# Mutations in a minibinder against ActI ORF3

The target is ActI ORF3 from Micrococcales.

Target sequence: MVAKIGIKDVWAALVEGSGADDANALLADLESKSFDELGYDSLAVLETGLRLRRETNAEVPDAQIAGAQTAQELVDLINLHLPKSTVEETK

Starting binder sequence: SVDAALERYERSLDRQYDRILELLPDPTDRFRRKLADLVERSKRAVLEYARSGGASEESVRAKIRAVQREFRKSLAGILADRDRNR

Backbone model:
């Protein structure tokens, strides 16, 4: 069983990787607005997706990460490509 | 202001150009040119809108968001094309 990620994981990676120092974006904003509407550029999205790919070992191509328009798209992309059944169960 | 929004966006695009090339090991000259062309088209699209008369800072920011969306799609296409031709 592989642990799926959610919008909260995208939010955390955006804050850590992109330095979203101008925005206190709420998780609800990530659920309802595109990266463009929130002011995240393609670099921020790319860095975020690469971080999530690394953390999950998902095998998702760079092109698909770069093209994600919303946090949910990135979530779905990563979850679709998760490796099978080596995830440790978490609390 | 309109001018401040333009300047911030242009600087952001220049940073994106440099950083994307750093993130993607082994960029080709073809990839570099396509990315440079994309950056220049994006700058021009926003500049032309801003100079059209009647533009406000708010409307320029909205235009920037639309151009960023297209930038993202174009970048994905450039990367996908590179991967097919490797």
């Amino acid at each position: 069983m592989v642990a799926k990620i959610g919008i909260k994981d995208v939010w955390a990676a955006l804050v850590e990787g992109s330095g979203a120092d101008d925005a206190n974006a709420l998780l609800a904003d990530l659920e309802s607005k595109s990266f463009d509407e929130l002011g995240y550029d393609s670099l921020a999205v790319l860095e975020t997706g690469l971080r999530l790919r690394r953390e999950t070992n998902a095998e998702v191509p760079d092109a698909q990460i770069a093209g994600a328009q919303t946090a949910q798209e990135l979530v779905d992309l990563i979850n679709l490509h998760l490796p099978k059944s080596t995830v440790e169960e978490t609390k | 202001s309109v001018d401040a929004a333009l300047e911030r966006y242009e600087r952001s695009l220049d940073r994106q150009y440099d950083r994307i090339l750093e993130l993607l090991p082994d960029p080709t000259d073809r990839f570099r040119r396509k990315l440079a062309d994309l950056v220049e088209r994006s700058k021009r699209a926003v500049l032309e809108y801003a100079r059209s008369g009647g533009a406000s800072e708010e409307s320029v920011r909205a235009k920037i968001r639309a151009v960023q969306r297209e930038f993202r799609k174009s970048l994905a296409g450039i990367l996908a094309d590179r991967d097919r031709n490797r």

All structures and outcomes here are computed rather than measured, with each predicted complex scored at its interface.

## Design 1: S12P, R72L and A80E

With S12P, R72L and A80E, predicted affinity decreases sharply, and the starting binder remains the parent. Originally, Ser12 hydrogen-bonds to target Asp41, Ala80 grazes target Ala63, and Arg72 forms a salt bridge with target Asp36 and a hydrogen bond to the target's Tyr40 backbone. The mutant cannot be placed reliably, so its contacts are unknown. A proline in helix 1 and the loss of arginine's charge are both plausible causes.

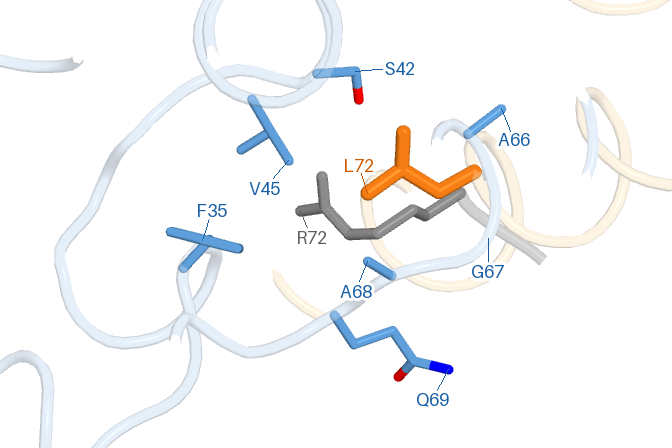
R72L near target Phe35, Ser42, Val45 and Gln69, with the old side chain gray, the new one orange and target residues blue. Throughout, dashed lines are the polar contacts of just the one model drawn; the discussion ignores those that don't recur across predictions.

## Design 2: R19G

R19G ranks better and becomes the parent. Arg19, in helix 1, lies against target Leu43 and forms a salt bridge with target Glu47, whereas glycine only brushes Leu43. Lost contacts do not explain an improvement, but a long side chain here may keep the helix from settling against the target.

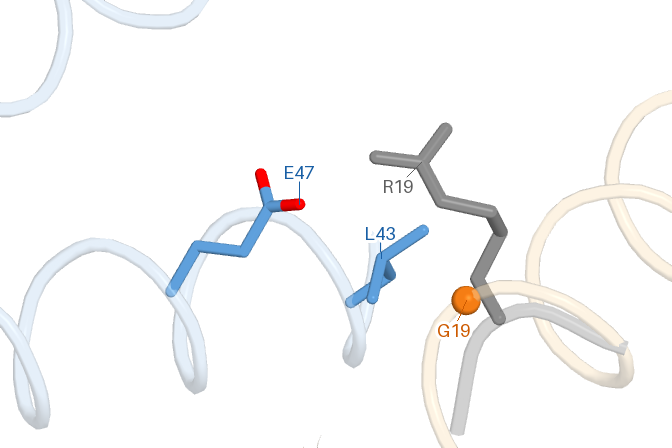
R19G with target Leu43 and Glu47.

## Design 3: G19R, K34R and R61A

Combining G19R, K34R and R61A decreases predicted affinity, so the parent stays. Arg19 recovers its contacts with target Leu43 and Glu47, while positions 34 and 61 make no lasting contact before or after. Binder Arg69 gains a salt bridge to target Asp36, and Ser12 loses its hydrogen bond. The result agrees with design 2, although the other mutations may contribute.

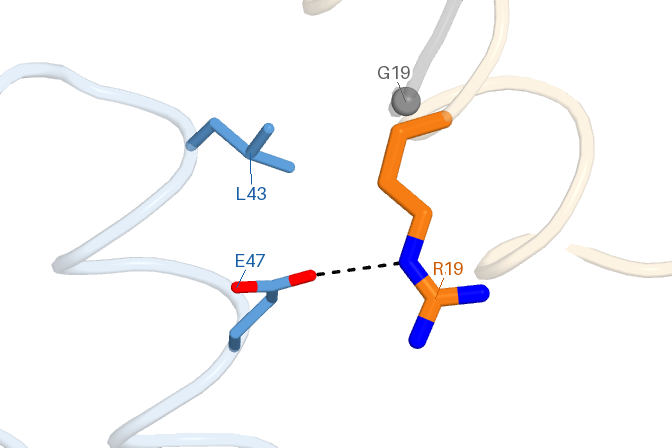
G19R with target Leu43 and Glu47.

## Design 4: Q16D, L23I and R72H

The design carrying Q16D, L23I and R72H is inferior by the score and is dropped. Gln16 rests against target Asp41 and Leu43 and hydrogen-bonds to the Ser42 backbone. Asp16 bonds to the Leu43 backbone instead, but brings a negative charge close to Asp41. Ile23 trades contact with target Leu46 for Leu43, and His72 reaches target Ser42 and Val45 while giving up the Asp36 salt bridge. Both charge changes probably suit this acidic surface poorly.

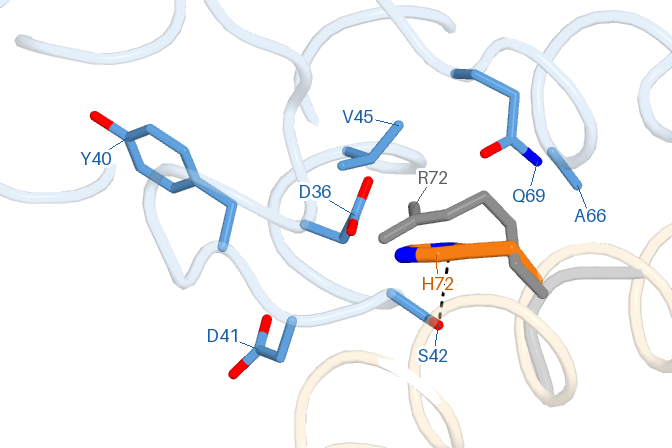
R72H among target Asp36, Tyr40, Ser42 and Val45.

## Design 5: F71Q, R72N and R82H

F71Q, R72N and R82H leave predicted affinity essentially unchanged, and the parent is retained. In helix 3, Phe71's contact with target Ser42 gives way to a hydrogen bond from Gln71 to target Asp41. Asn72 hydrogen-bonds to Ser42, and the arginine salt bridges to target Asp36 and Asp62 both disappear. The binder also shifts, bringing helix 1 against target Ala44 and Arg51. This alternative arrangement may offset the losses.

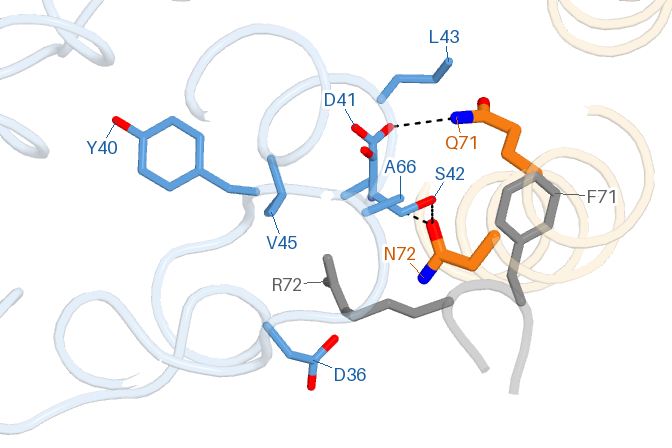
R72N and F71Q near target Asp36, Asp41 and Ser42.

## Design 6: G19W and R69K

Predicted affinity decreases greatly with G19W and R69K, and neither is kept. Lys69 touches target Asp36 much as arginine does. Trp19 presses against target Leu43, which glycine hardly reaches, and binder Leu23 loses contact with target Leu46. The large indole may prop helix 1 away from the surface, though its effect is not isolated.

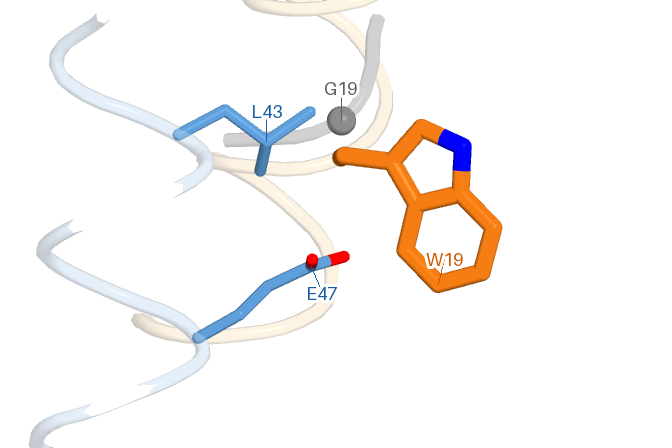
G19W with target Leu43 and Glu47.

## Design 7: S12H, G19I and L23E

Together, S12H, G19I and L23E rank far worse than the parent, which stands. His12 preserves the hydrogen bond to target Asp41, and Ile19 meets target Glu47. Leu23 lies against target Leu46, Glu47 and Leu50, whereas Glu23 pairs with target Arg51 but sits close to the like-charged Glu47. The binder shifts, and Gln16 loses its hold on target Asp41 and Ser42. One new salt bridge seems poor compensation for added bulk and lost hydrophobic contact.

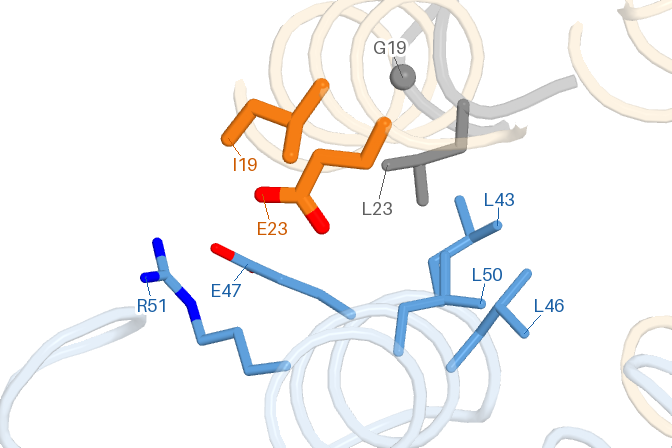
L23E and G19I near target Leu43, Leu46, Glu47, Leu50 and Arg51.

## Design 8: R72Y

R72Y alone decreases predicted affinity and is not carried forward. Tyrosine spreads across target Phe35, Asp36, Asp41, Ser42 and Val45 and hydrogen-bonds to the backbones of Asp36 and Tyr40. It gives up arginine's salt bridge to Asp36 and its contacts with target Gly67 and Gln69. Although binder Arg69 picks up a salt bridge to Asp36, a broad neutral ring appears to suit this site less well than a long, charged side chain.

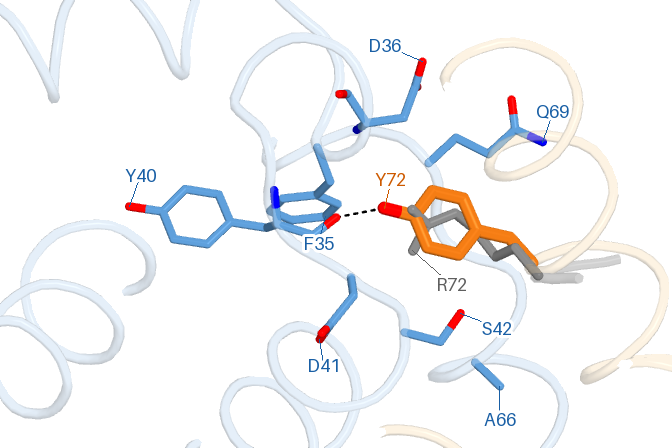
R72Y among target Phe35, Asp36, Tyr40, Asp41 and Ser42.

## Design 9: E57D and G77A

The pair E57D and G77A is superior by the score, giving a new parent. Both positions lie in helix 3, and neither touches the target consistently before or after, so contacts do not explain the gain. Alanine favors a helix more than glycine does and might steady the binding surface, but the two mutations are not tested separately.

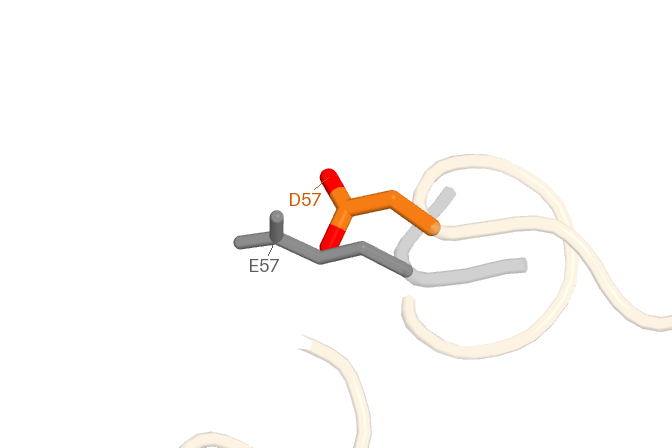
E57D, with no target residue near enough to be drawn.

## Design 10: R69H, F71H and L75M

R69H, F71H and L75M bring a large decrease in predicted affinity and are discarded. Position 69 only skims target Asp36 in either form. His71 hydrogen-bonds to target Asp41 and, through its backbone, to Ser42, which Phe71 simply leans against. Met75 meets target Ser42, Leu43 and Leu46 in place of Leu75's partner, target Ala66. As the binder shifts, Gln16 loses its original contacts and Leu23 leaves target Leu46, suggesting that the new interactions disrupt the fit of helix 1.

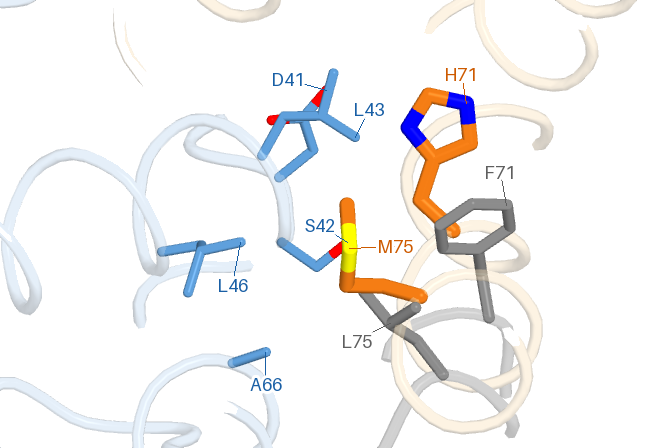
L75M and F71H near target Asp41, Ser42, Leu43, Leu46 and Ala66.

## Design 11: L24V

L24V ranks about level with the parent and is not adopted. Leu24, in the loop after helix 1, makes only glancing contact with target Asp62, and the shorter valine makes no stable contact. Binder Gln68 gains a hydrogen bond to target Ser42. This peripheral position seems to contribute little.

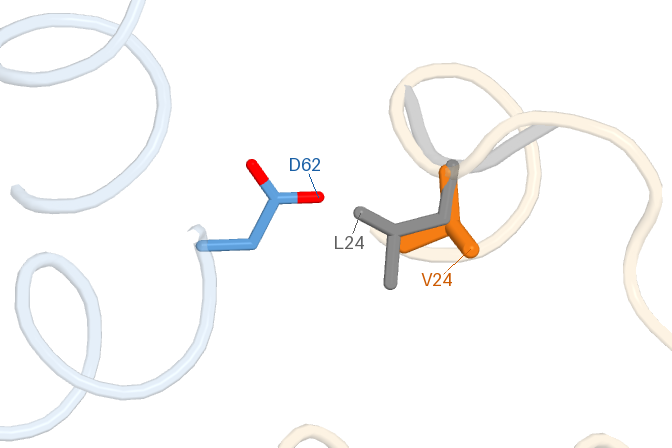
L24V with target Asp62.

## Design 12: S52A, A66R and A76S

Predicted affinity increases with S52A, A66R and A76S, and this design becomes the parent. Binder positions 52 and 66 have no lasting target contact in either form. Ala76 lightly touches target Ala63, Ala66 and Gly67, while serine's hydroxyl can donate a hydrogen bond, and Ser76 forms one to the Ala63 backbone. Binder Gln68 also bonds to target Ser42, and Arg69 forms a salt bridge with target Asp36. These polar contacts may help, but no single mutation can be credited.

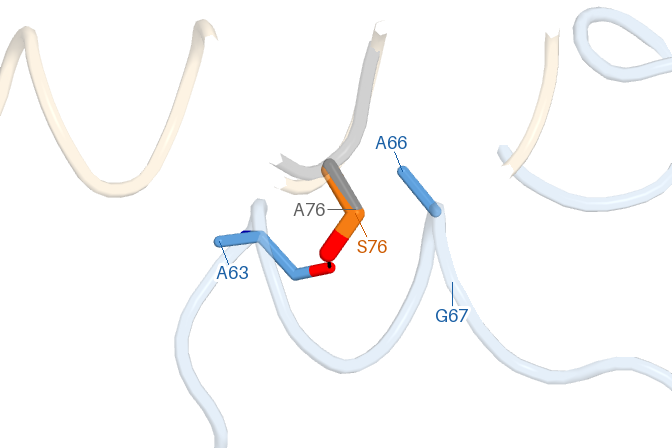
A76S beside target Ala63, Ala66 and Gly67.

## Design 13: Q16P and I20Q

With Q16P and I20Q, the design ranks far worse, leaving the parent in place. Pro16 loses glutamine's contacts with target Asp41 and Ser42. Gln20 abandons isoleucine's hydrophobic contact with target Leu46, moving to Leu43 and hydrogen-bonding to Glu47. The binder is displaced, and Leu23 also leaves Leu46. Proline lacks the backbone NH that a helix needs, so distortion of helix 1 may compound the lost packing.

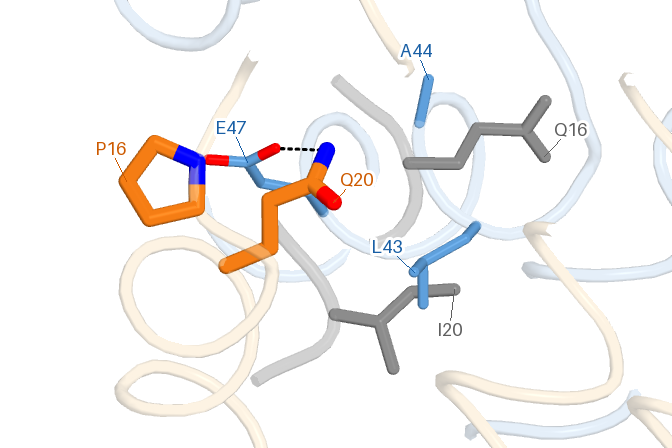
I20Q and Q16P near target Leu43, Ala44 and Glu47, with the old binder laid onto the new pose.

## Design 14: D18E and S76A

D18E and S76A make no appreciable difference to predicted affinity, so the parent keeps Asp18 and Ser76. Position 18 has no persistent target contact either way. Ala76 loses the hydrogen bond to the target's Ala63 backbone and returns to light contact. Unless D18E compensates, that bond is probably not the main source of the gain in design 12.

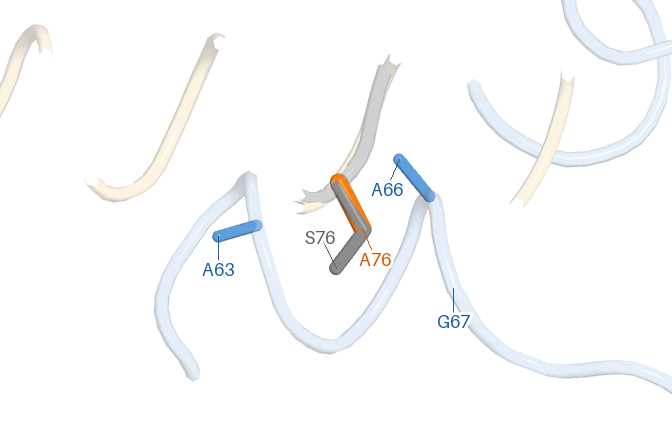
S76A beside target Ala63, Ala66 and Gly67.

## Design 15: V2P, L24V and Q68N

The combination of V2P, L24V and Q68N is inferior by the score and is set aside. Position 2 makes no stable target contact, and L24V is neutral alone in an earlier parent. Asn68, one methylene shorter than glutamine, loses the hydrogen bond to target Ser42 and just reaches target Asp36. The Arg69 salt bridge and Ile20's contact with target Leu46 also vanish. Q68N is the likelier cause, though the proline cannot be excluded.

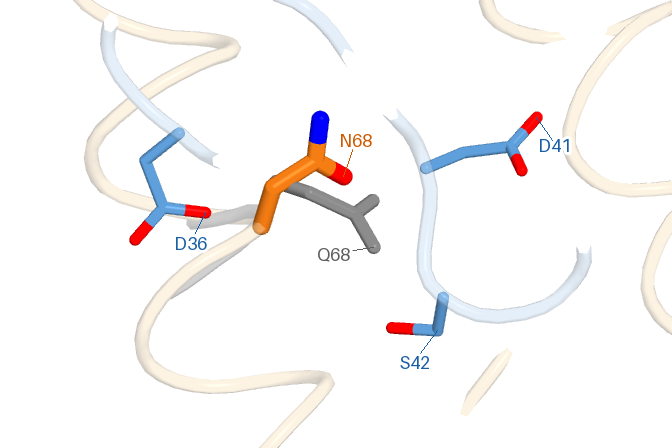
Q68N near target Asp36, Asp41 and Ser42.

## Design 16: R72L

On its own, R72L sharply decreases predicted affinity, and the parent stays. Leucine touches target Ser42 but cannot replace the salt bridge to Asp36 or the hydrogen bond to the Tyr40 backbone. Contacts with target Gly67 and Gln69 disappear, as does binder Ile20's contact with target Leu46. A purely nonpolar side chain seems ill suited to this polar site, which may also account for part of the result in design 1.

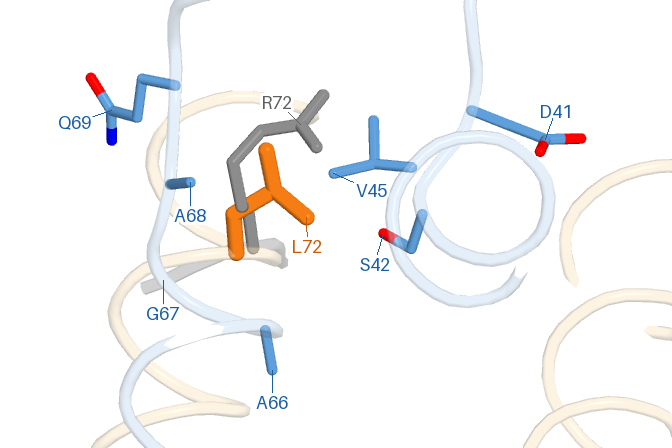
R72L among target Asp41, Ser42, Val45, Gly67 and Gln69.

## Design 17: Q68E, R72G and L75V

Q68E, R72G and L75V rank worse and are not kept. Glu68 retains the hydrogen bond to target Ser42 and adds one to its backbone, but lies against the acidic Asp41. Gly72 offers only a backbone hydrogen bond to Ser42 in place of arginine's network, and Val75 scarcely reaches Leu75's partner, target Ala66. The added bonds apparently fail to make up for two shortened side chains.

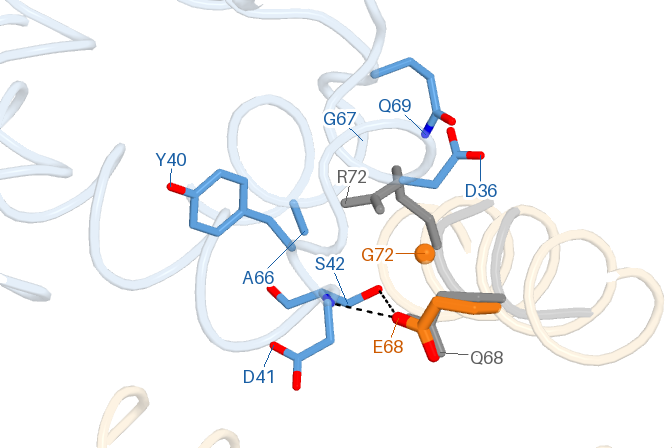
R72G and Q68E near target Asp36, Tyr40, Asp41 and Ser42.

## The final design

Design 12 is the best overall. It carries R19G, S52A, E57D, A66R, A76S and G77A, ranks far better than the starting binder, and has a confidently predicted interface.

Final binder sequence: SVDAALERYERSLDRQYDGILELLPDPTDRFRRKLADLVERSKRAVLEYARAGGASDESVRAKIRRVQREFRKSLSAILADRDRNR

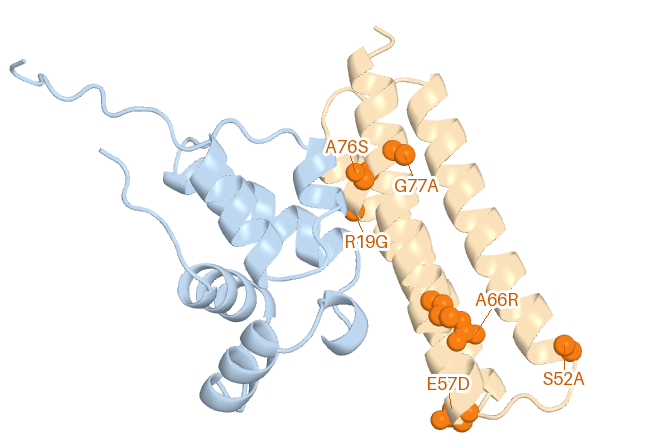
The final complex, with the target pale blue, the binder pale orange and side chains that differ from the start as orange spheres.

## What this target wants from a binder

On helix 1, the predictions favor hydrophobic Ile20 and Leu23 against the target patch around Leu46, and neutral, polar Gln16 beside target Asp41 and Ser42. Position 19 does best as glycine, since every design that puts a larger residue back ranks worse.

On helix 3, they favor Arg72, which reaches both target Asp36 and the Tyr40 backbone. Both single replacements lower predicted affinity, and only asparagine, in a shifted triple mutant, holds level. Arg69 and Arg82 supply further positive charge for target Asp36 and Asp62. Gln68 and Phe71 meet target Ser42, while Leu75 and Leu79 provide nonpolar contact around target Ala66 and Ala63. Either serine or alanine appears acceptable at position 76.

The predictions disfavor designs with proline within helix 1, acidic side chains beside target Asp41 or Glu47, bulk at position 19 or leucine at position 72, although most of this evidence comes from combined mutations. Extra contacts alone do not ensure higher predicted affinity, especially when they displace helix 1 from the target's leucine patch.